# Refining a minibinder against a PLAT domain-containing protein

The target is a PLAT domain-containing protein.

Target sequence: MAIATRTLKDTKIATGSGAAGGKVTVLVNMNDNTTADSLVVDASGLAGHANGAKLDITRIWWALVQGTADDNTGWASLYFEGDTDVTAINLAGTGHYDGTAGKIENSATNTGATSGDIKLSAYGVSGYVMIELRKDESFTA

Starting minibinder sequence: MSKSSKHREIIKEAIENVIMIARDLKDIKPEDLVEMLRDFLNYYPEDDDAKYFKEILEDKEELFGDDDTDELVEFLEEELKQ

Structure prediction before any mutation:
């Protein structure tokens, strides 16, 4: 079964004084999944996308439980796609990243530009991940 | 929460996390959070707490507001006290 992903919010970069970057909220559902490199954010499908546009992770909430396999399972990895993928965070159990330590910046290198995609690998896990993302200034208003 | 539940702490933590999401993410619709939690509870289809929460979420869904999560949060917080 493929990982289920829903985009719950996709706003353009705001215009005007003090404008914040656009926001994206994505819900990922897993049901006893072991799946590598699942696309959970397709940057090119987002409002205001332009070549080289990136997303940073601002907050995450998750509740993950081990599926039916029991060898080093029950967790997921989020990462930014690039020439070489960059791990954003590894998730297990139930928790949240509330952003007080700062956003998780997309530092991946993209020699031919584009990407900004975010992928998830699931390792024998069920549950949900809710991801809040911020569009960088490379998106258009 | 049922004392016969085998996954009581896991389910409690997942519900507390939904409450946290509801307080922290403005503009998330209550129906999306209810669907997310219901899907989570389906991972434990034979657990007494999972069955209970799935049933009362379905019965009470129309009582939650369309535009904010306050009623859902109050409901979930009250149920966790049981």
């Amino acid at each position: 079964m493929a990982i289920a992903t829903r985009t719950l919010k996709d706003t353009k970069i705001a215009t005007g004084s003090g404008a914040a970057g656009g926001k994206v909220t994505v819900l990922v559902n897993m049901n006893d999944n072991t799946t590598a490199d699942s696309l959970v954010v397709d940057a090119s499908g987002l409002a205001g996308h332009a070549n080289g546009a990136k997303l940073d992770i601002t907050r995450i909430w998750w509740a993950l439980v081990q599926g039916t396999a029991d060898d080093n399972t029950g967790w997921a990895s989020l990462y930014f796609e690039g020439d070489t993928d960059v791990t954003a965070i590894n998730l297990a159990g139930t928790g949240h990243y509330d952003g007080t330590a700062g956003k998780i910046e997309n530092s991946a290198t993209n020699t031919g530009a584009t990407s900004g995609d975010i992928k998830l690998s699931a390792y024998g896990v069920s549950g949900y991940v809710m991801i809040e993302l911020r569009k960088d200034e490379s998106f258009t208003a | 929460m049922s004392k016969s539940s085998k996954h009581r702490e896991i389910i409690k933590e997942a519900i507390e996390n939904v409450i946290m999401i509801a307080r922290d993410l403005k503009d998330i619709k209550p129906e999306d959070l209810v669907e997310m939690l219901r899907d989570f509870l389906n991972y434990y289809p034979e657990d007494d707490d999972a069955k209970y929460f799935k049933e009362i979420l379905e019965d009470k869904e129309e009582l939650f507001g369309d535009d904010d999560t306050d009623e859902l949060v109050e409901f979930l917080e009250e149920e966790l006290k049981q």

Every structure and binding outcome described here was computed by a prediction model, not measured in a laboratory.

## Helix 2: Phe40 and Tyr43

The starting design was the first incumbent, meaning the best design so far. Round 1 made two swaps in the binder's helix 2, Leu33→Phe and Phe40→Met. Leu33 only grazed the target's Met130, while Phe40 packed against target residues Ala63, Val65, Gly127 and Tyr128. When the pair was introduced into the incumbent, predicted binding weakened, and neither swap was kept. Met40 held on to Val65 alone, and Phe33 made no steady contact. The flexible methionine probably covers this patch less well than the aromatic ring did.

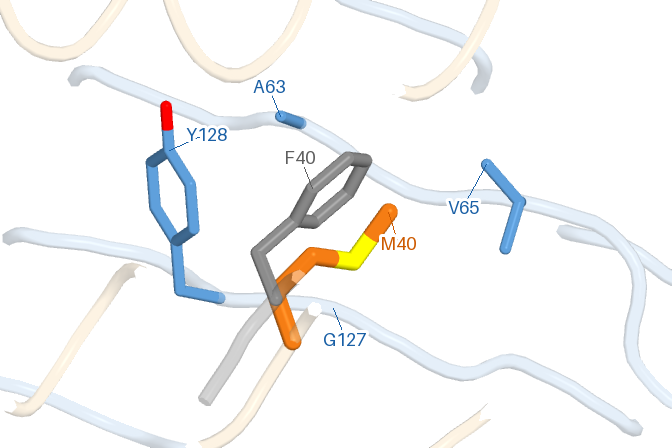
Binder swap Phe40→Met (old side chain gray, new one orange) near target residues Ala63, Val65, Gly127 and Tyr128 (blue). The close-ups each come from a single predicted structure, whose polar contacts are dashed; the text follows the consensus of the predictions, so the two can differ.

Round 2 combined Asp32→Gly and Tyr43→Trp, also in helix 2. Asp32 formed a salt bridge with the target's Arg6. Tyr43 hydrogen-bonded to the backbone of Met30 and packed on Asn31, Ser126 and Gly127. Together the swaps appeared to impair predicted binding severely, so the incumbent stayed. The model settled on no reliable arrangement, which leaves no new contacts to read. Glycine has no charge to offer Arg6, which may be part of the loss.

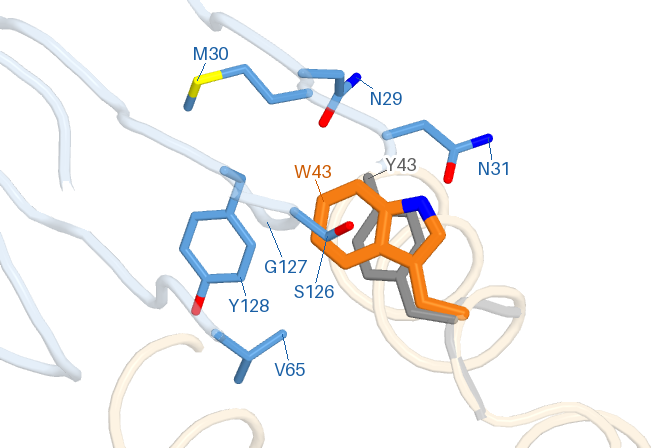
Binder swap Tyr43→Trp, laid onto the earlier design's pose, near target residues Met30, Asn31, Ser126 and Gly127.

## Helix 1 around the target's Tyr128

Round 3 was a single swap in helix 1, Val18→Thr. Val18 made only slight contact with the target's Tyr128. Relative to the incumbent, the threonine variant was predicted to bind better, and it became the new incumbent. Thr18 formed a hydrogen bond with Tyr128. Valine's side chain cannot do that, which may explain the gain.

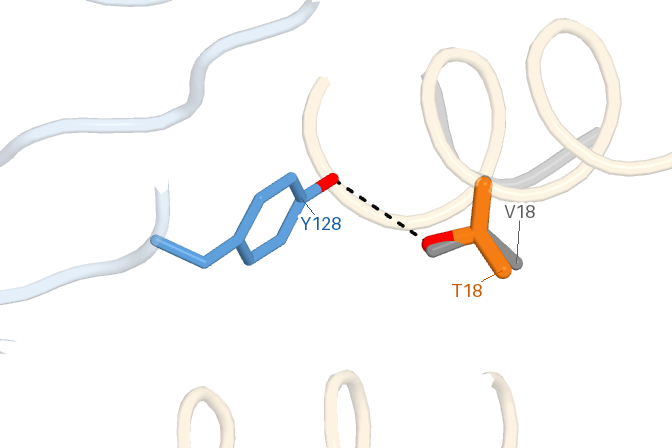
Binder swap Val18→Thr beside the target's Tyr128.

Round 4 brought together Ala14→Met, Thr18→Tyr and Asp32→Thr. Ala14 gave Tyr128 a hydrogen bond through its backbone, Thr18 had its new bond to the same residue, and Asp32 paired with the target's Arg6 and packed on Leu8. The triple variant's affinity was estimated to be far lower than the incumbent's, and it was dropped. Again no dependable pose emerged. Larger side chains at 14 and 18 may not have fitted, but the round cannot separate them from the lost charge at 32.

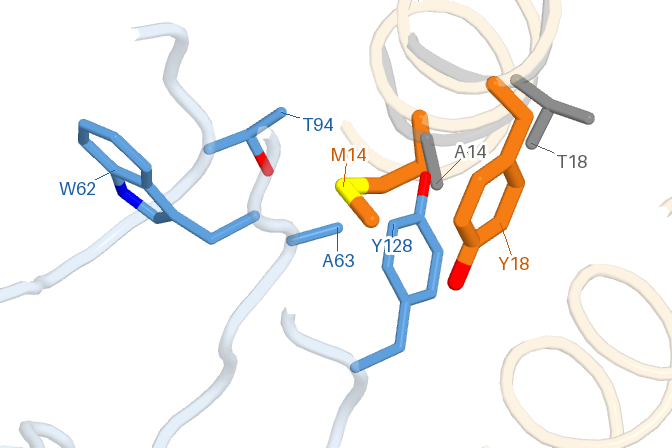
Binder swaps Ala14→Met and Thr18→Tyr, laid onto the earlier design's pose, near target residues Trp62, Ala63, Thr94 and Tyr128.

Round 5 changed one helix 1 residue, Ile21→Val. Ile21 packed on the target's Trp61 and Met130. Predicted binding under this swap was greatly impaired, and isoleucine stayed. Yet Val21 packed on the same two residues, so the contacts do not account for the size of the drop.

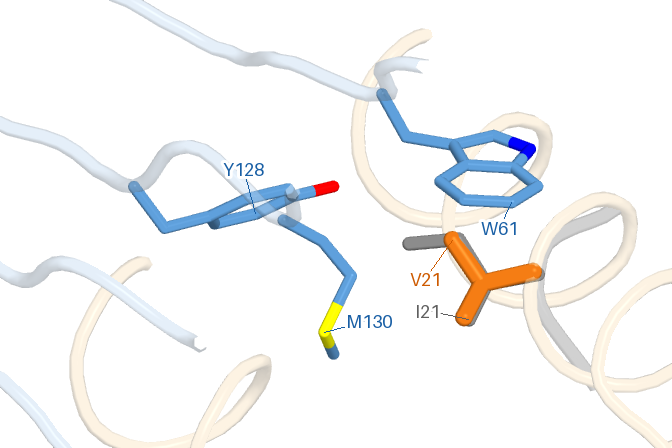
Binder swap Ile21→Val near target residues Trp61, Tyr128 and Met130.

Round 6 paired Ala14→Lys with Asn17→Val. Ala14 still made its backbone bond to Tyr128. Asn17's side chain hydrogen-bonded to the backbone of the target's Trp62 and packed on Thr94. With both swaps in the incumbent, predicted binding was much weakened, and neither was carried forward. Lys14 kept the backbone bond, reached the backbone of Ala63, and packed on Ala63, Gly127 and Tyr128. Val17 packed on Ala63 and Tyr128, while the binder's Phe40 lost Ala63, Val65 and Tyr128. The new contacts evidently did not compensate, perhaps because valine's side chain cannot replace asparagine's hydrogen bond.

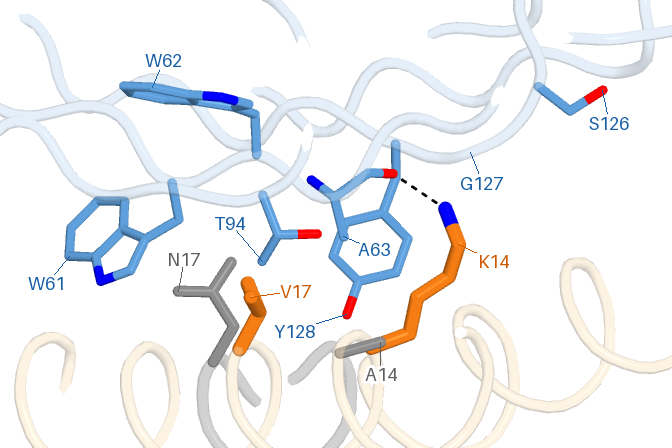
Binder swaps Ala14→Lys and Asn17→Val near target residues Trp62, Ala63, Thr94, Gly127 and Tyr128.

## Charged positions on both helices

Round 7 made three swaps: Ile10→Lys and Thr18→Asp in helix 1, and Glu35→Ile in helix 2. Ile10 skimmed the target's Val65, Thr18 bonded to Tyr128, and Glu35 formed a salt bridge with Arg6. The combination appeared to impair predicted binding badly, and the incumbent held. Lys10 found no steady partner, Asp18 scarcely met Tyr128, and Ile35 made only light contact with Arg6 and Asn29. An uncharged isoleucine cannot pair with Arg6, which may have contributed.

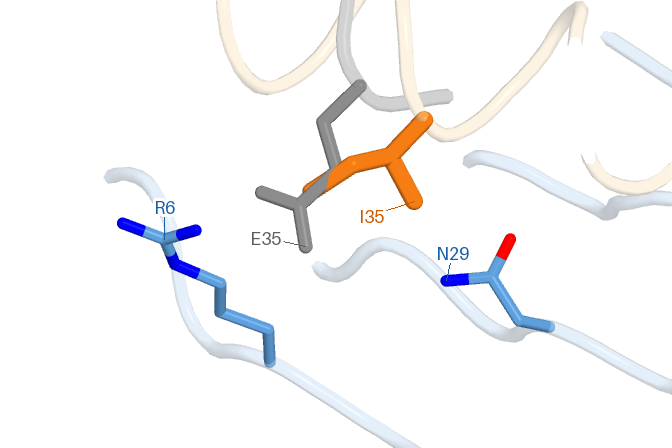
Binder swap Glu35→Ile near target residues Arg6 and Asn29.

Round 8 joined Lys6→Arg in helix 1, Asp27→Glu in the loop between the helices, and Tyr43→Gly in helix 2. Lys6 had no steady contact, and Asp27 formed a salt bridge with the target's Lys9. Tyr43 hydrogen-bonded to Asn29 and the backbone of Met30, and packed on Asn31 and Ser126. Relative to the incumbent, the triple variant was predicted to bind better, and all three swaps were carried forward. The binder's Arg6 now formed a salt bridge with the target's Asp71. Glu27 packed on Leu8, Lys9 and Thr25 and hydrogen-bonded to Thr25, while Gly43 made only glancing contact. Elsewhere, the binder's Lys3 paired with Asp70, and Ala14 lost its backbone bond to Tyr128. Glutamate's longer side chain may explain the wider contact at 27, but the gain cannot be assigned to any one swap.

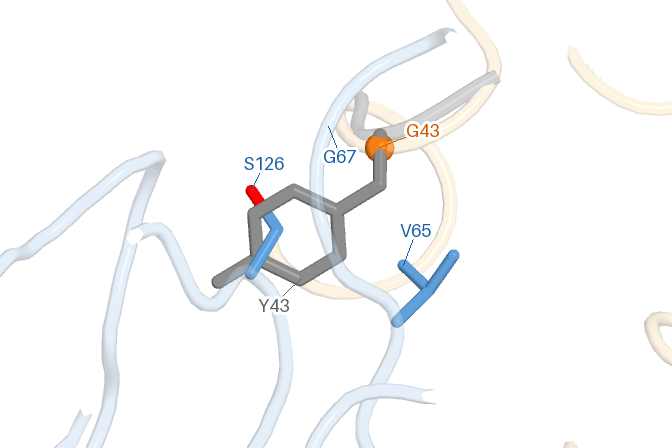
Binder swap Tyr43→Gly, with the old binder laid onto the new pose, near target residues Val65, Gly67 and Ser126.

Round 9 put Asp32→Val and Met36→Arg together in helix 2. Asp32 paired with the target's Arg6, and Met36 packed on Leu27, Tyr128 and Met130. The double variant's affinity was estimated to be far lower than the incumbent's, so both original residues stayed. No trustworthy pose was produced. Both swaps mismatch their surroundings in charge or polarity, a plausible cause.

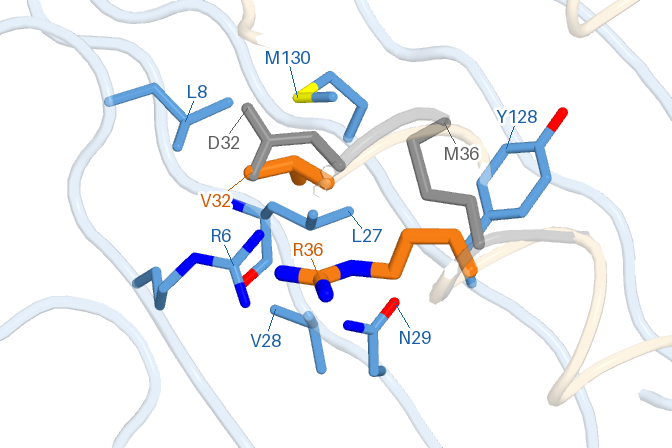
Binder swaps Asp32→Val and Met36→Arg, laid onto the earlier design's pose, near target residues Arg6, Leu8, Leu27, Tyr128 and Met130.

## Ala14 and the loop between the helices

Round 10 tested Ala14→Ile alone. In the current incumbent, Ala14 touched Ala63, Thr94 and Tyr128 only lightly. Predicted binding under this swap was strongly impaired, and alanine remained. Ile14 packed on Ala63, but Asn17 lost a hydrogen bond to the backbone of the target's Gly95, and Phe40 lost its packing on Ala63. The bulkier side chain probably crowds a tight spot.

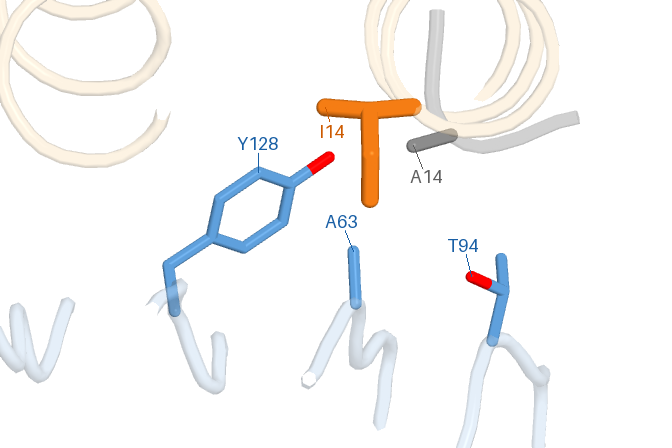
Binder swap Ala14→Ile near target residues Ala63, Thr94 and Tyr128.

Round 11 combined two loop swaps, Glu27→Met and Tyr44→Leu. Glu27 had its contacts with Leu8, Lys9 and Thr25, and Tyr44 packed on the target's Val65. Introduced into the incumbent, the pair weakened predicted binding, and it was set aside. Met27 kept Lys9 and Thr25 but lost Leu8 and the hydrogen bond to Thr25, while Leu44 still packed on Val65. Methionine's lack of charge beside Lys9 may matter, though the swaps were not separated.

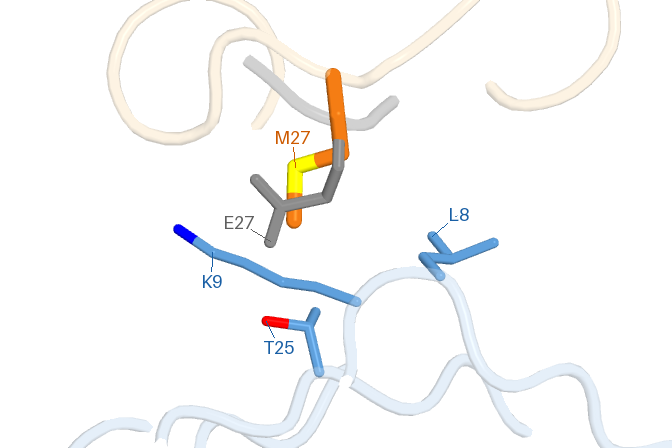
Binder swap Glu27→Met near target residues Leu8, Lys9 and Thr25.

Round 12 was Asp24→Pro, near the end of helix 1. Asp24 packed on the target's Trp61. The swap appeared to impair predicted binding drastically, and aspartate was retained. The model gave no reliable pose. Proline fits poorly within a helix, so the binder's own shape may have suffered.

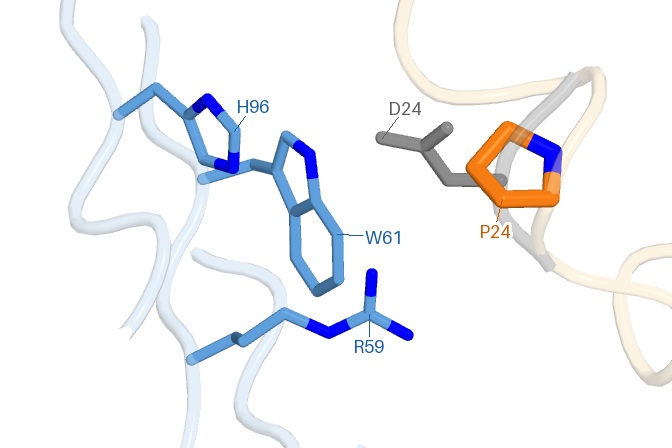
Binder swap Asp24→Pro, laid onto the earlier design's pose, near target residues Arg59, Trp61 and His96.

## The helix faces and their polar edges

Round 13 made three swaps: Ala14→Gln, Met36→Ile and Gly43→Thr. Ala14 and Gly43 touched the target only lightly, while Met36 packed on Leu27, Tyr128 and Met130. Relative to the incumbent, this variant was predicted to bind far worse, and none of the swaps was kept. Gln14 hydrogen-bonded to the backbone of Ala63, and Thr43 bonded to Asn31 and Ser126. Ile36 lost Met130, and Lys3 lost its salt bridge with Asp70. The added hydrogen bonds did not rescue the design; extra bulk at 14 is one possible reason.

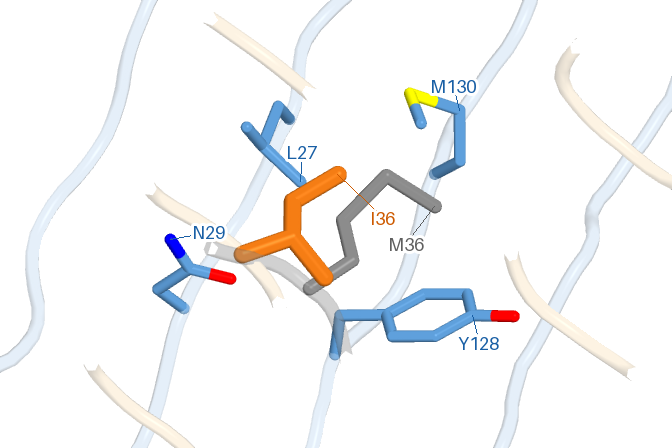
Binder swap Met36→Ile near target residues Leu27, Asn29, Tyr128 and Met130.

Round 14 changed only the binder's Arg6→Met, removing the residue that paired with the target's Asp71. The variant's affinity was estimated to be close to the incumbent's, and the incumbent was left in place. Met6 made no steady contact, and the Lys3 salt bridge with Asp70 vanished too. These charge pairs at the rim therefore seem to add little to the prediction.

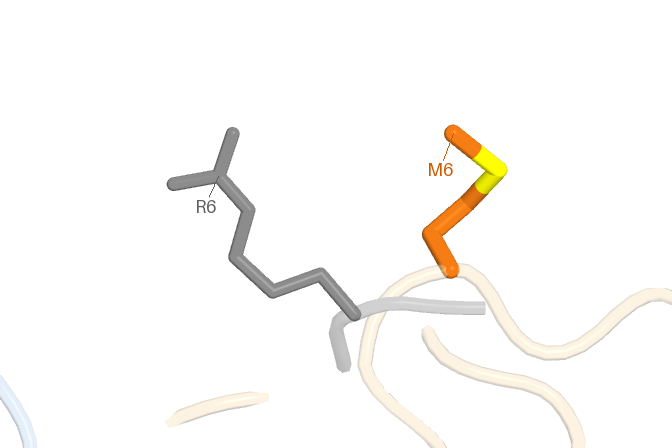
Binder swap Arg6→Met, with the old binder laid onto the new pose; no target residue is close enough to be drawn.

Round 15 isolated Glu27→Gln in the loop, where Glu27 packed on Leu8, Lys9 and Thr25 and hydrogen-bonded to Thr25. Predicted binding was impaired, and glutamate stayed. Gln27 kept the hydrogen bond but lost the packing. Glutamine is nearly the same size but neutral, so the negative charge near Lys9 probably helps.

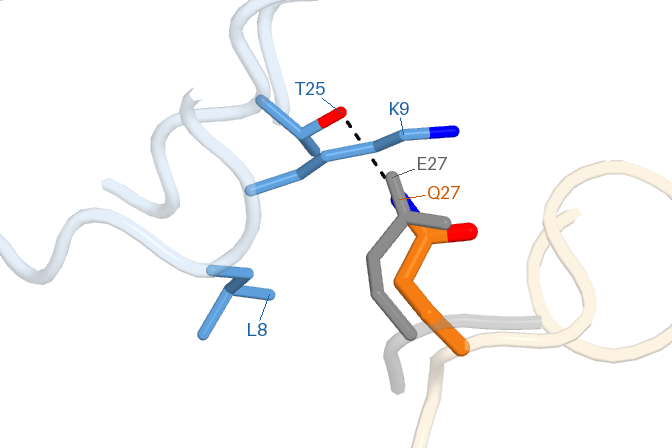
Binder swap Glu27→Gln near target residues Leu8, Lys9 and Thr25.

Round 16 paired Lys3→Glu with Gly43→Asn. Lys3 formed a salt bridge with the target's Asp70, and Gly43 made slight contact with Val65, Gly67 and Ser126. With both in the incumbent, predicted binding weakened, and neither advanced. Glu3 made no steady contact, as expected for a negative charge facing Asp70. Asn43 gained a hydrogen bond to Ser126, which did not rescue the pair.

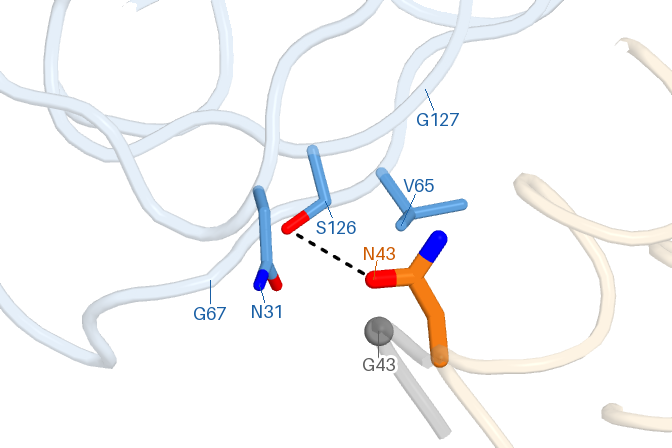
Binder swap Gly43→Asn near target residues Asn31, Val65, Gly67, Ser126 and Gly127.

Round 17 combined Thr18→Ile and Asn42→Phe. Thr18 hydrogen-bonded to Tyr128, and Asn42 packed on the target's Asn31. The pair appeared to have almost no effect on predicted binding, and the incumbent was unchanged. Ile18 packed on Tyr128, and Phe42 packed on Asn31 and the target's Asp32. Nonpolar contact with Tyr128 may stand in for the hydrogen bond.

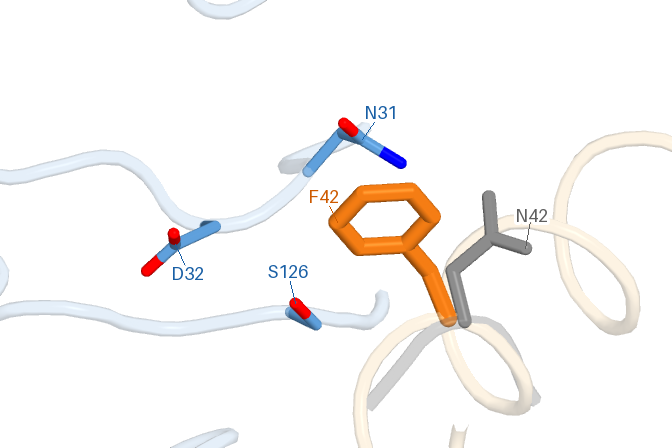
Binder swap Asn42→Phe near target residues Asn31, Asp32 and Ser126.

Round 18 put Glu13→Asp in helix 1 together with Pro45→Met in the loop after helix 2. Glu13 packed on the target's Thr94, and Pro45 had no steady contact. Relative to the incumbent, the double variant was predicted to bind about the same, so it did not replace it. The shorter Asp13 hardly reached Thr94, and Met45 only brushed Thr68. Neither change seems to carry much weight here.

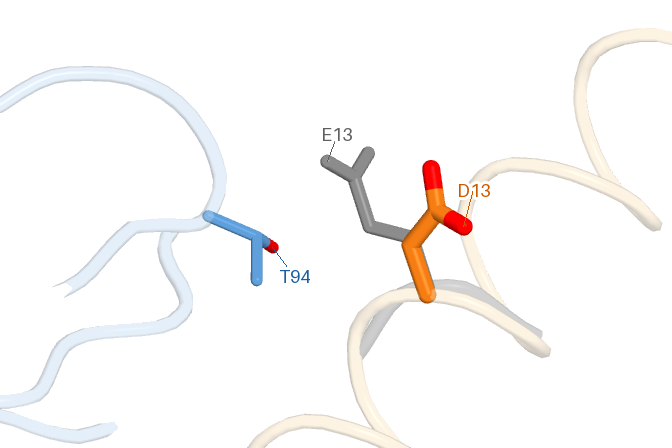
Binder swap Glu13→Asp near the target's Thr94.

## Ile21 and Asp39

Round 19 joined Ile21→Val in helix 1 with Asp39→Asn in helix 2. Ile21 packed on Trp61, Tyr128 and Met130, and Asp39 on Asn29, Met30 and Gly127. The double variant's affinity was estimated to be higher than the incumbent's, and both swaps were adopted. Val21 kept Trp61 and Met130. Asn39 kept its packing, and its backbone now hydrogen-bonded with that of Gly127. Thr18 added a backbone bond to Tyr128, and Asp24 a hydrogen bond to Trp61. Valine alone had fared badly in an earlier incumbent, so its effect seems to depend on context; Asn39 may have helped, but the round does not isolate it.

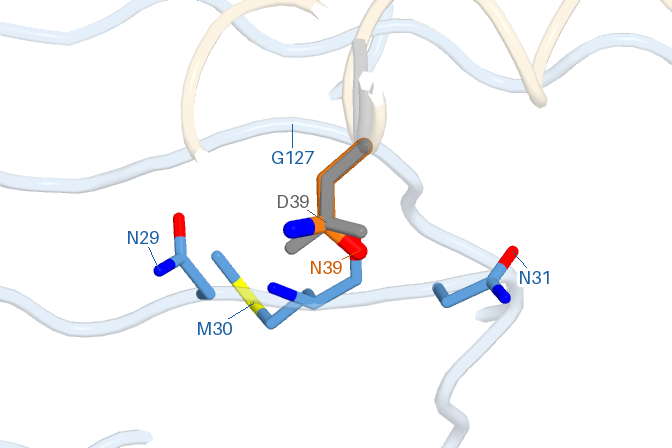
Binder swap Asp39→Asn near target residues Asn29, Met30, Asn31 and Gly127.

This last incumbent is the overall best, with predicted binding far stronger than that of the starting design. It carries Lys6→Arg, Val18→Thr, Ile21→Val, Asp27→Glu, Asp39→Asn and Tyr43→Gly.

Final minibinder sequence: MSKSSRHREIIKEAIENTIMVARDLKEIKPEDLVEMLRNFLNGYPEDDDAKYFKEILEDKEELFGDDDTDELVEFLEEELKQ

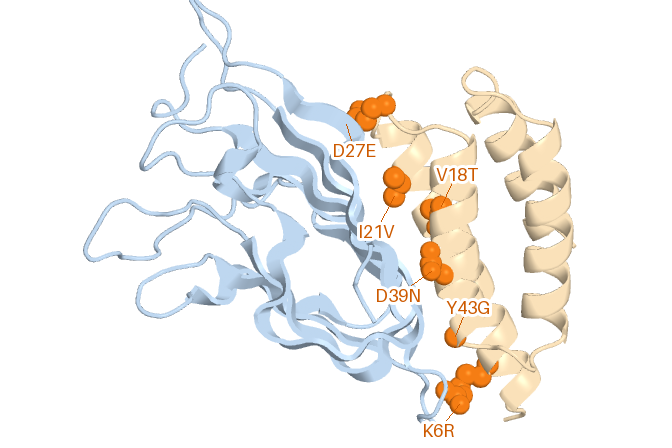
The whole final complex, with the target pale blue, the binder pale orange, and the side chains that differ from the start shown as orange spheres.

## What this target wants from a binder

The predictions favor a helix 1 that sits closely against the target's Trp61, Thr94 and Tyr128. Position 14 should stay small: isoleucine alone was costly, and every other larger residue tried there, though always in combination, accompanied a large loss. Position 18 suits threonine, with isoleucine perhaps tolerated; tyrosine and aspartate appeared only in failing combinations. Asn17 seems worth keeping for its hydrogen bonds to the target's backbone, though it was only tested alongside a change at 14. Position 21 accepts a branched nonpolar residue, but the choice between isoleucine and valine appears to depend on the rest of the design. Proline at 24 is best avoided.

In the loop, glutamate at 27 is favored beside the target's Lys9, since neutral glutamine was predicted to be worse by itself. In helix 2, acids at 32 and 35 suit the target's Arg6, while Met36 and Phe40 suit its nonpolar surface. Evidence at these four positions comes only from combined swaps, so it is suggestive. Asparagine at 39 and glycine at 43 also arrived in successful combinations, without proof of their separate worth.

The rim looks more forgiving. The binder's Arg6 could become methionine with little predicted change, although a negative charge at position 3, facing the target's Asp70, looks unwise on the strength of one combined round. Above all, a new hydrogen bond or a larger contact did not guarantee a better prediction, so each gain has to be weighed against what the rest of the interface loses.